Q: The target is bifunctional AAC/APH from Finegoldia: MNLKYNEILIRNASLEDAPNLLKWWNDGRVMEHAGFPLGLNTTDNKVIQNIKNHDMINNALLIIEYNKFPIGEMNYKKHDHKSVEIGIKICEEEYQNRGLGKIILSLLISELFSKGFEKIVLSTTVDNKRAHHVYEKLGFVNTEIKENSWTDQLGNIRSSVIYELIEENFNNKLTKLKEN

The starting design is a 68-residue minibinder: DDDIDDADLSPELQAEFREFLKSFLEHGRRQLGFGEDSADLLFDEAEIRKHFLKVVRRKREEARRRRR

Folding the sequences together gives this model.
């Protein structure tokens, strides 16, 4: 994958990305909304094995770059020939809360629809208000709330929201944000 | 530490831990967006057990406080 828009590049992760992924995944501030407020406490070898276990076709681990600097990661996992689940983390703090998430997501979502997927799925915790705002602006619809469905690393009971997007509802931010 | 495991894991707690572990791994796979096997490579069951025991101790202390 090689998706470019202005300063943004979305590309496949490689073994050379293992140091950044290790840093990000062991950082509790990065991983808090995934349920790991203390980080994963994973190792370099486990990260390398994780990278190798993606075929970059049915499941992919992706790196987000801004001006050639890695700032975060994305992923997708094919559920079937029509449906795909995605995730995103902007891991470098100075690039968070700058409106980049909508642009980055629009770039990947556009590519996935162009590949023939009909439905895109994602989830987030109920308390991640900023994520809800971003997804709803892109046209995602809340289809399920899984209340008190899991316990995080600190023993807090958490709830998740499942969002779905179909192409007819997609509010592509690449054209609109470029005009603004 | 080995003594934490035996002291806190009655047969009932062992069953509770297995359900906790199953739910935790399923959630982790989904949130980390990996292939089925690759997400499990990132986790350590012994560390997950330590977190489970911390949750159990916290709940017991909260229940004890309410009885006062």
């Amino acid at each position: 994958m090689n998706l470019k828009y202005n300063e943004i590049l979305i590309r496949n992760a490689s073994l050379e990305d293992a140091p950044n992924l290790l840093k990000w995944w062991n950082d509790g501030r990065v991983m808090e909304h995934a349920g790991f407020p203390l980080g994963l406490n994973t190792t370099d070898n486990k990260v390398i094995q994780n990278i190798k276990n993606h075929d970059m076709i049915n499941n992919a681990l992706l790196i987000i770059e801004y001006n050639k600097f890695p700032i975060g990661e994305m992923n997708y996992k094919k559920h079937d020939h029509k449906s795909v689940e995605i995730g995103i983390k902007i891991c470098e703090e100075e690039y968070q809360n700058r409106g980049l998430g909508k642009i980055i997501l629009s770039l990947l979502i556009s590519e996935l629809f162009s590949k023939g997927f009909e439905k895109i799925v994602l989830s987030t915790t109920v308390d991640n208000k900023r994520a809800h705002h971003v997804y709803e602006k892109l046209g995602f619809v809340n289809t399920e709330i899984k209340e008190n469905s899991w316990t995080d690393q600190l023993g807090n009971i958490r709830s998740s929201v499942i969002y779905e997007l179909i192409e007819e509802n997609f509010n592509n931010k690449l054209t609109k944000l470029k005009e603004n | 530490d080995d003594d934490i495991d035996d002291a806190d894991l009655s047969p009932e707690l062992q069953a509770e831990f297995r359900e906790f572990l199953k739910s935790f791994l399923e959630h982790g796979r989904r949130q980390l967006g990996f292939g089925e096997d690759s997400a499990d490579l990132l986790f350590d069951e012994a560390e997950i057990r330590k977190h489970f025991l911390k949750v159990v101790r916290r709940k017991r202390e909260e229940a004890r406080r309410r009885r006062r």

How does it sit?

A: Two helices and their connecting loop meet the target. On helix 1, F20, F24, H27 and L32 rest against target T151, F36, W150 and L40 respectively, while R30 forms a salt bridge with target E85. In the loop, F34, L42 and F43 cover a hydrophobic patch around target W25, F36 and L40. Helix 2 reaches target N41, Q153 and G155. All structures and outcomes here are model predictions, untested by experiment.

Q: In the first step, which way does L32->F move binding?

A: Predicted binding improves, and this becomes the working design. Leucine touches target L40, while the ring also reaches target W25 and M31. It probably fills the hydrophobic patch better, although some loop contacts disappear.

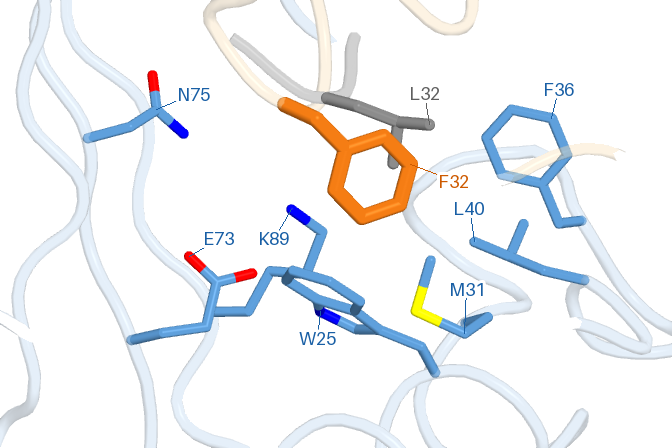
L32->F, with the old side chain gray, the new one orange and target residues, including W25, M31 and L40, blue. In every panel, a dashed line is a polar contact in that particular model; some don't hold up in repeat predictions, and the text doesn't count them.

Q: Does R30->N bind less well than the working design?

A: Yes, less well in the prediction. The short, neutral asparagine only grazes target K77 and E85. Losing the salt bridge apparently costs more than is gained by removing a positive charge near target K146.

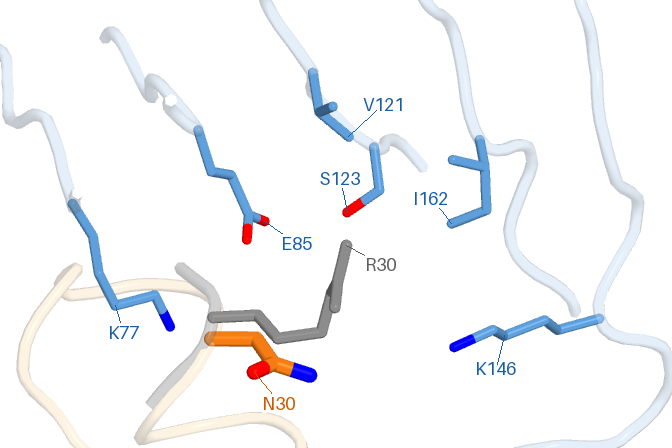
R30->N with target K77, E85 and K146.

Q: What is the verdict on K59->R?

A: Unfavourable; modelled binding goes down. Neither side chain holds a target contact from this spot on helix 2. A hydrogen bond from the binder's F34 backbone to target K77 disappears, but no direct cause is evident.

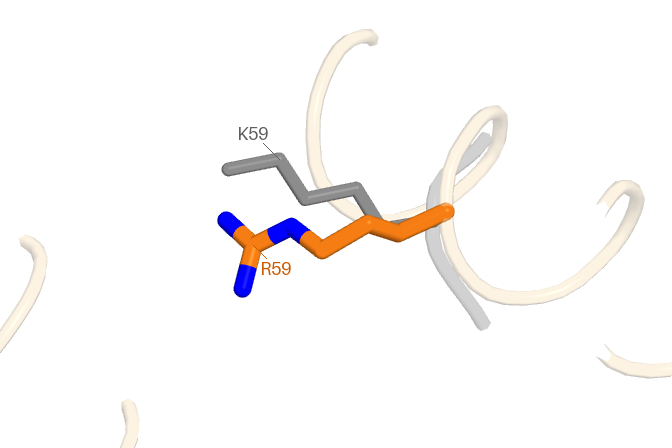
K59->R, with no target residue close enough to draw.

Q: Consider G28->A. Does it raise, lower or preserve binding?

A: It is predicted to lower it. Either residue merely brushes target F36. Nearby, S23 gains a hydrogen bond to the target's T151 backbone, but S23 and F24 lose packing against target W150 and Q153. The added methyl may nudge helix 1.

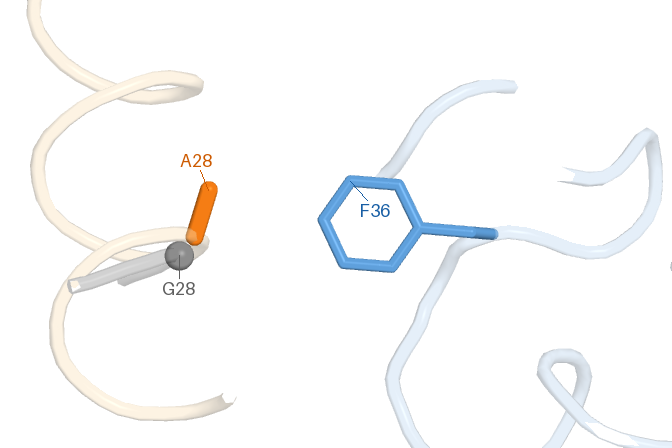
G28->A beside target F36.

Q: In which direction does S23->M take binding?

A: Computed binding deteriorates. Both residues lie against target W150, but with methionine, F24 and Q31 lose contacts and R30 loses its salt bridge. The longer chain possibly unsettles helix 1.

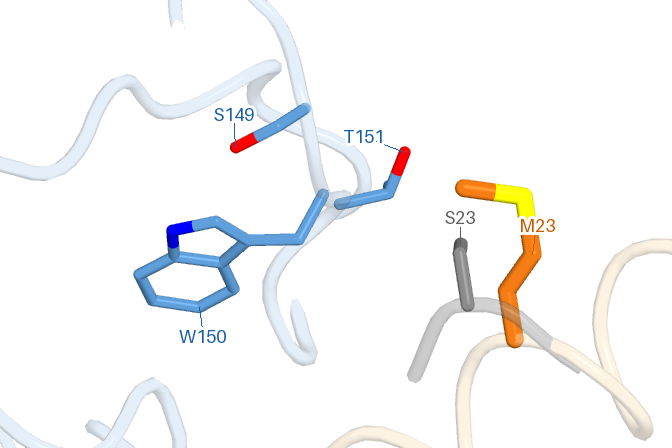
S23->M with target S149, W150 and T151.

Q: Is F20->V + R29->K a weaker binder than the working design?

A: Yes, it is predicted to be far weaker, with no reliable bound arrangement. Beforehand, F20 rests on target T151 and R29 has no lasting contact. Losing the ring is a plausible cause, but neither change is isolated.

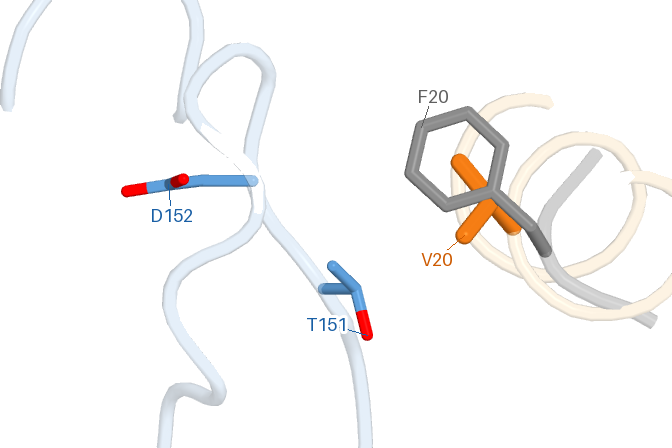
F20->V with target T151 and D152.

Q: How would you judge L41->A + R58->K?

A: Unfavourable; expected binding goes down. Loop position 41 only skims target K46 either way. R58 hydrogen-bonds to the backbone of target L154, and the shorter lysine does not. That may explain the drop, though either change could contribute.

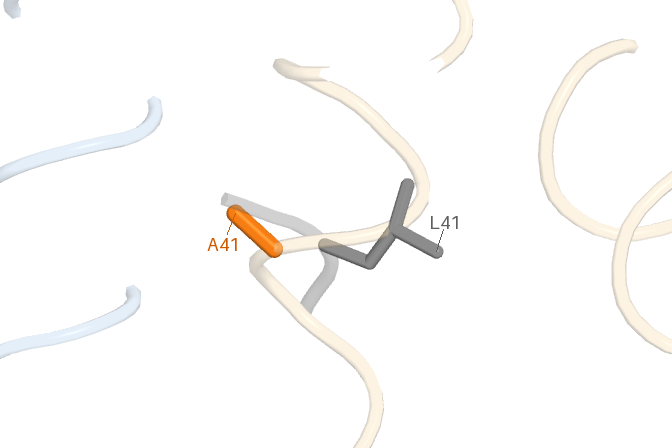
L41->A, with no target residue close enough to draw.

Q: Does F34->I raise, lower or preserve binding?

A: It raises predicted binding and joins the working design. Isoleucine gives up the ring's packing on target N50 but keeps the backbone hydrogen bond to target K77, while D40 gains a backbone bond to target K46. A smaller hydrophobic residue may let the loop settle better.

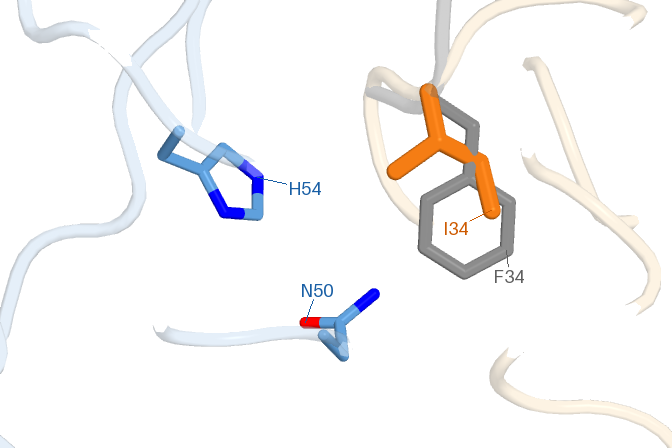
F34->I with target N50 and H54.

Q: Which way does binding go with R30->F + S38->N?

A: It deteriorates sharply in the prediction, leaving no trustworthy pose. Beforehand, R30 pairs with target E85 and S38 hydrogen-bonds to target N53. Phenylalanine cannot form a salt bridge, which fits the earlier asparagine result, but the loop change may matter too.

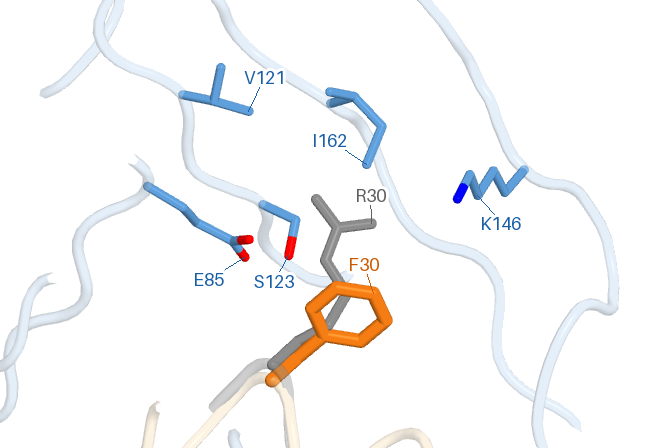
R30->F with target E85, S123 and K146.

Q: Does Q31->M + G33->S bind less well?

A: Yes, far less well, as modelled. Position 31 keeps its backbone bond to target N75 but shifts from target F36 to A34. Serine adds a hydrogen bond to target N75, which glycine hardly touches, yet the loop loses its bonds to target K77 and N53. Glutamine's polarity, glycine's flexibility or both may be needed.

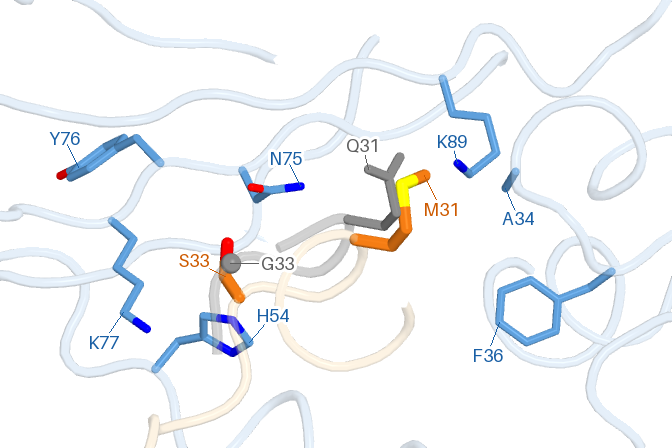
Q31->M + G33->S with target A34, F36, N75 and K77.

Q: What verdict does L41->A + V55->I get?

A: Favourable; predicted binding goes up, and both changes are kept. Alanine gives up leucine's contact with target N53, while isoleucine sits on target L154 and G155 as valine does. Q31 and D40 gain hydrogen bonds to target S123 and N50, as other loop bonds lapse. L41->A also appears in a losing pair, so neither change earns sole credit.

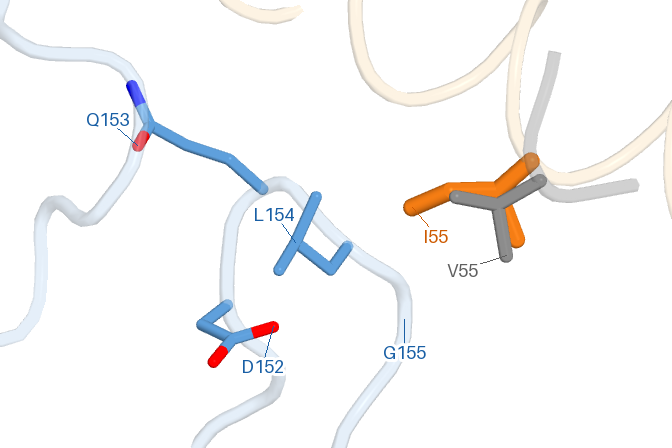
V55->I with target Q153, L154 and G155.

Q: Consider D3->G + F43->I. Is binding raised, lowered or preserved?

A: Greatly lowered, by prediction. Position 3 has no lasting target contact either way. F43 spans target F36 and L40, whereas isoleucine reaches only the former, and helix 1 loses packing on target W150 and F36. The ring may brace this whole region.

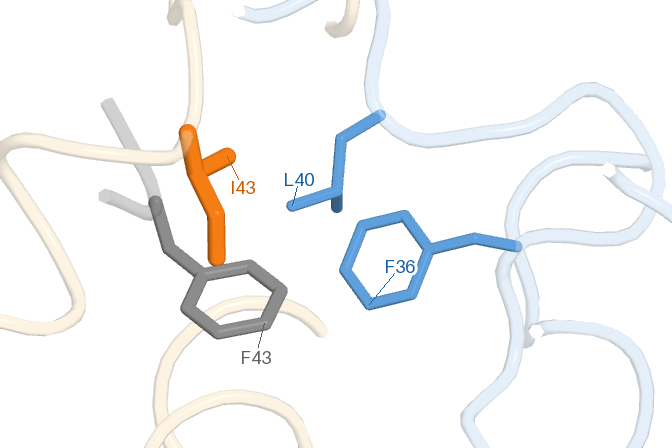
F43->I with target F36 and L40.

Q: How does binding shift with G35->E?

A: Modelled binding deteriorates. Glutamate forms a salt bridge with target K77, which glycine only brushes, but D40 loses its hold on target N50. The new ion pair perhaps fails to repay a rearranged loop.

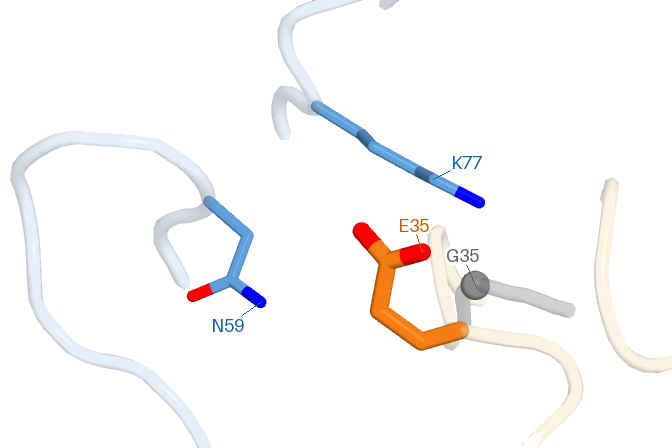
G35->E with target N59 and K77.

Q: Does E61->R bind less well than the working design?

A: No, it is expected to bind about as well, and is not kept. Neither residue engages the target from this part of helix 2, presumably why reversing the charge matters little.

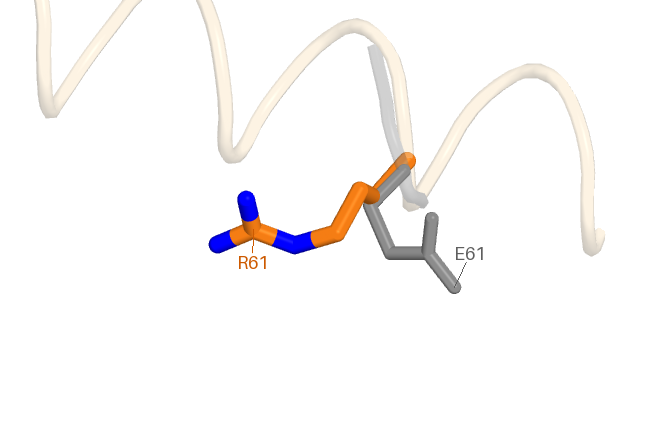
E61->R, with no target residue close enough to draw.

Q: What is your verdict on V56->A?

A: Neutral; computed binding is roughly flat, and the working design stands. This helix 2 position has no persistent target contact before or after.

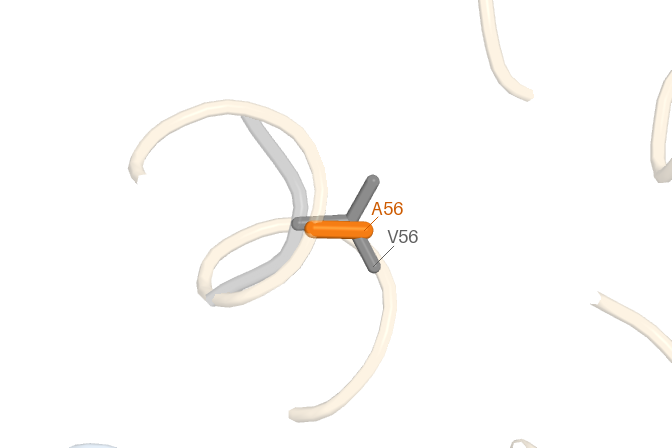
V56->A, with no target residue close enough to draw.

Q: Does I34->T raise, lower or preserve binding?

A: It lowers predicted binding. Isoleucine now only grazes target N50 and K77, while threonine packs against target N53 and H54 and makes a backbone bond to target N59. However, Q31 and D40 lose their hydrogen bonds to target S123 and N50, suggesting that the loop moves to a less useful position.

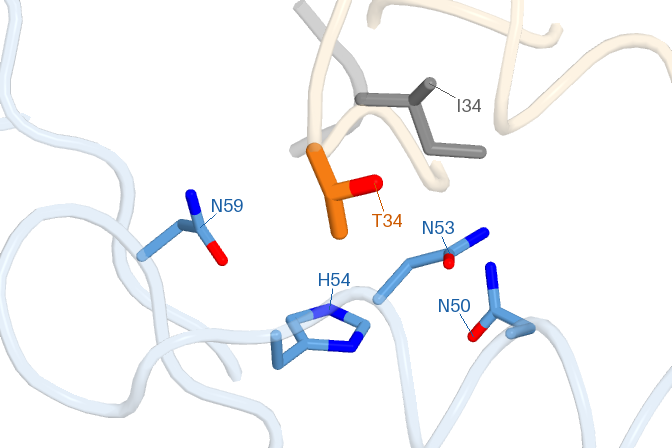
I34->T with target N50, N53, H54 and N59.

Q: In which direction does D40->S + F43->I move binding?

A: Predicted binding deteriorates steeply. In the loop, D40 hydrogen-bonds to target N50 and N53, whereas serine holds no lasting contact. Isoleucine at 43 again misses target L40, and helix 1 again loses packing on target W150 and F36. The repeat suggests that the ring matters, although neither change is tried alone.

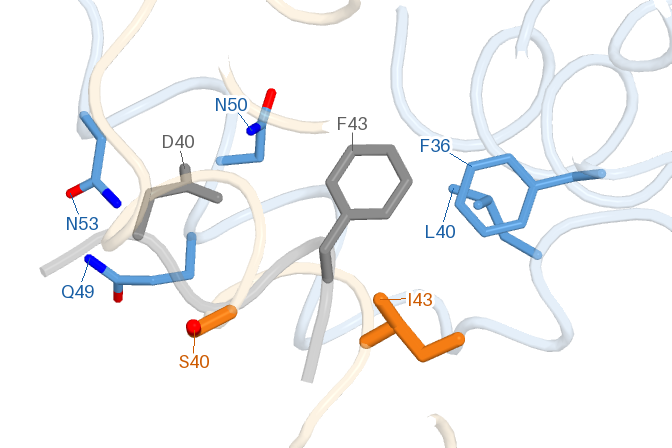
D40->S + F43->I with target F36, L40, N50 and N53.

Q: Which design comes out best overall?

A: The one carrying L32->F + F34->I + L41->A + V55->I. It is predicted to bind far better than the start, with a confidently modelled interface: DDDIDDADLSPELQAEFREFLKSFLEHGRRQFGIGEDSADALFDEAEIRKHFLKIVRRKREEARRRRR

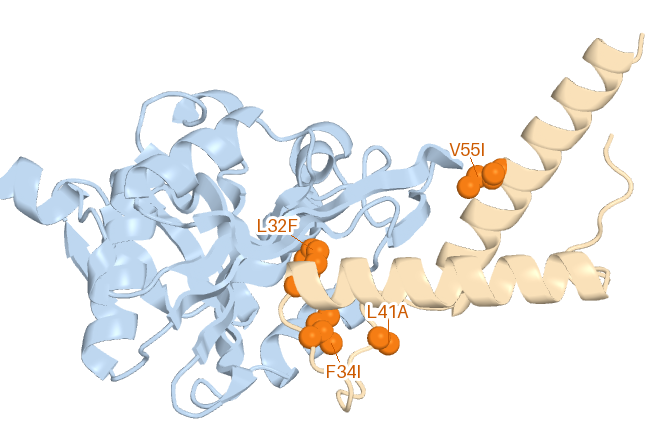
The final complex, with the target pale blue, the binder pale orange and side chains that differ from the start as orange spheres.

Q: What does this target want from a binder?

A: The predictions favor hydrophobic cover over target W25, M31, F36 and L40, supplied by aromatic F32 and F43 alongside L42. On helix 1, F20 rests on target T151, while small S23 and the rings of F24 and H27 meet target W150. On helix 2, hydrophobic I55 lies against target L154 and G155.

Around that packing, they favor polar partners: positive R30 for target E85, Q31 for target S123, D40 for target N50 and N53, and R58 for the backbone of target L154. The evidence for positions 20, 31, 40, 43, 55 and 58 comes only from paired changes. D44, E47 and H51 also meet target K46, N41 and Q153, but are never varied.

At position 34, the predictions prefer isoleucine to a ring or a small polar residue. They argue against enlarging S23, replacing G28, G35 or possibly G33, removing the charge at 30, and trimming the rings at 20 and 43. A new contact is worth little if it displaces those the binder already makes.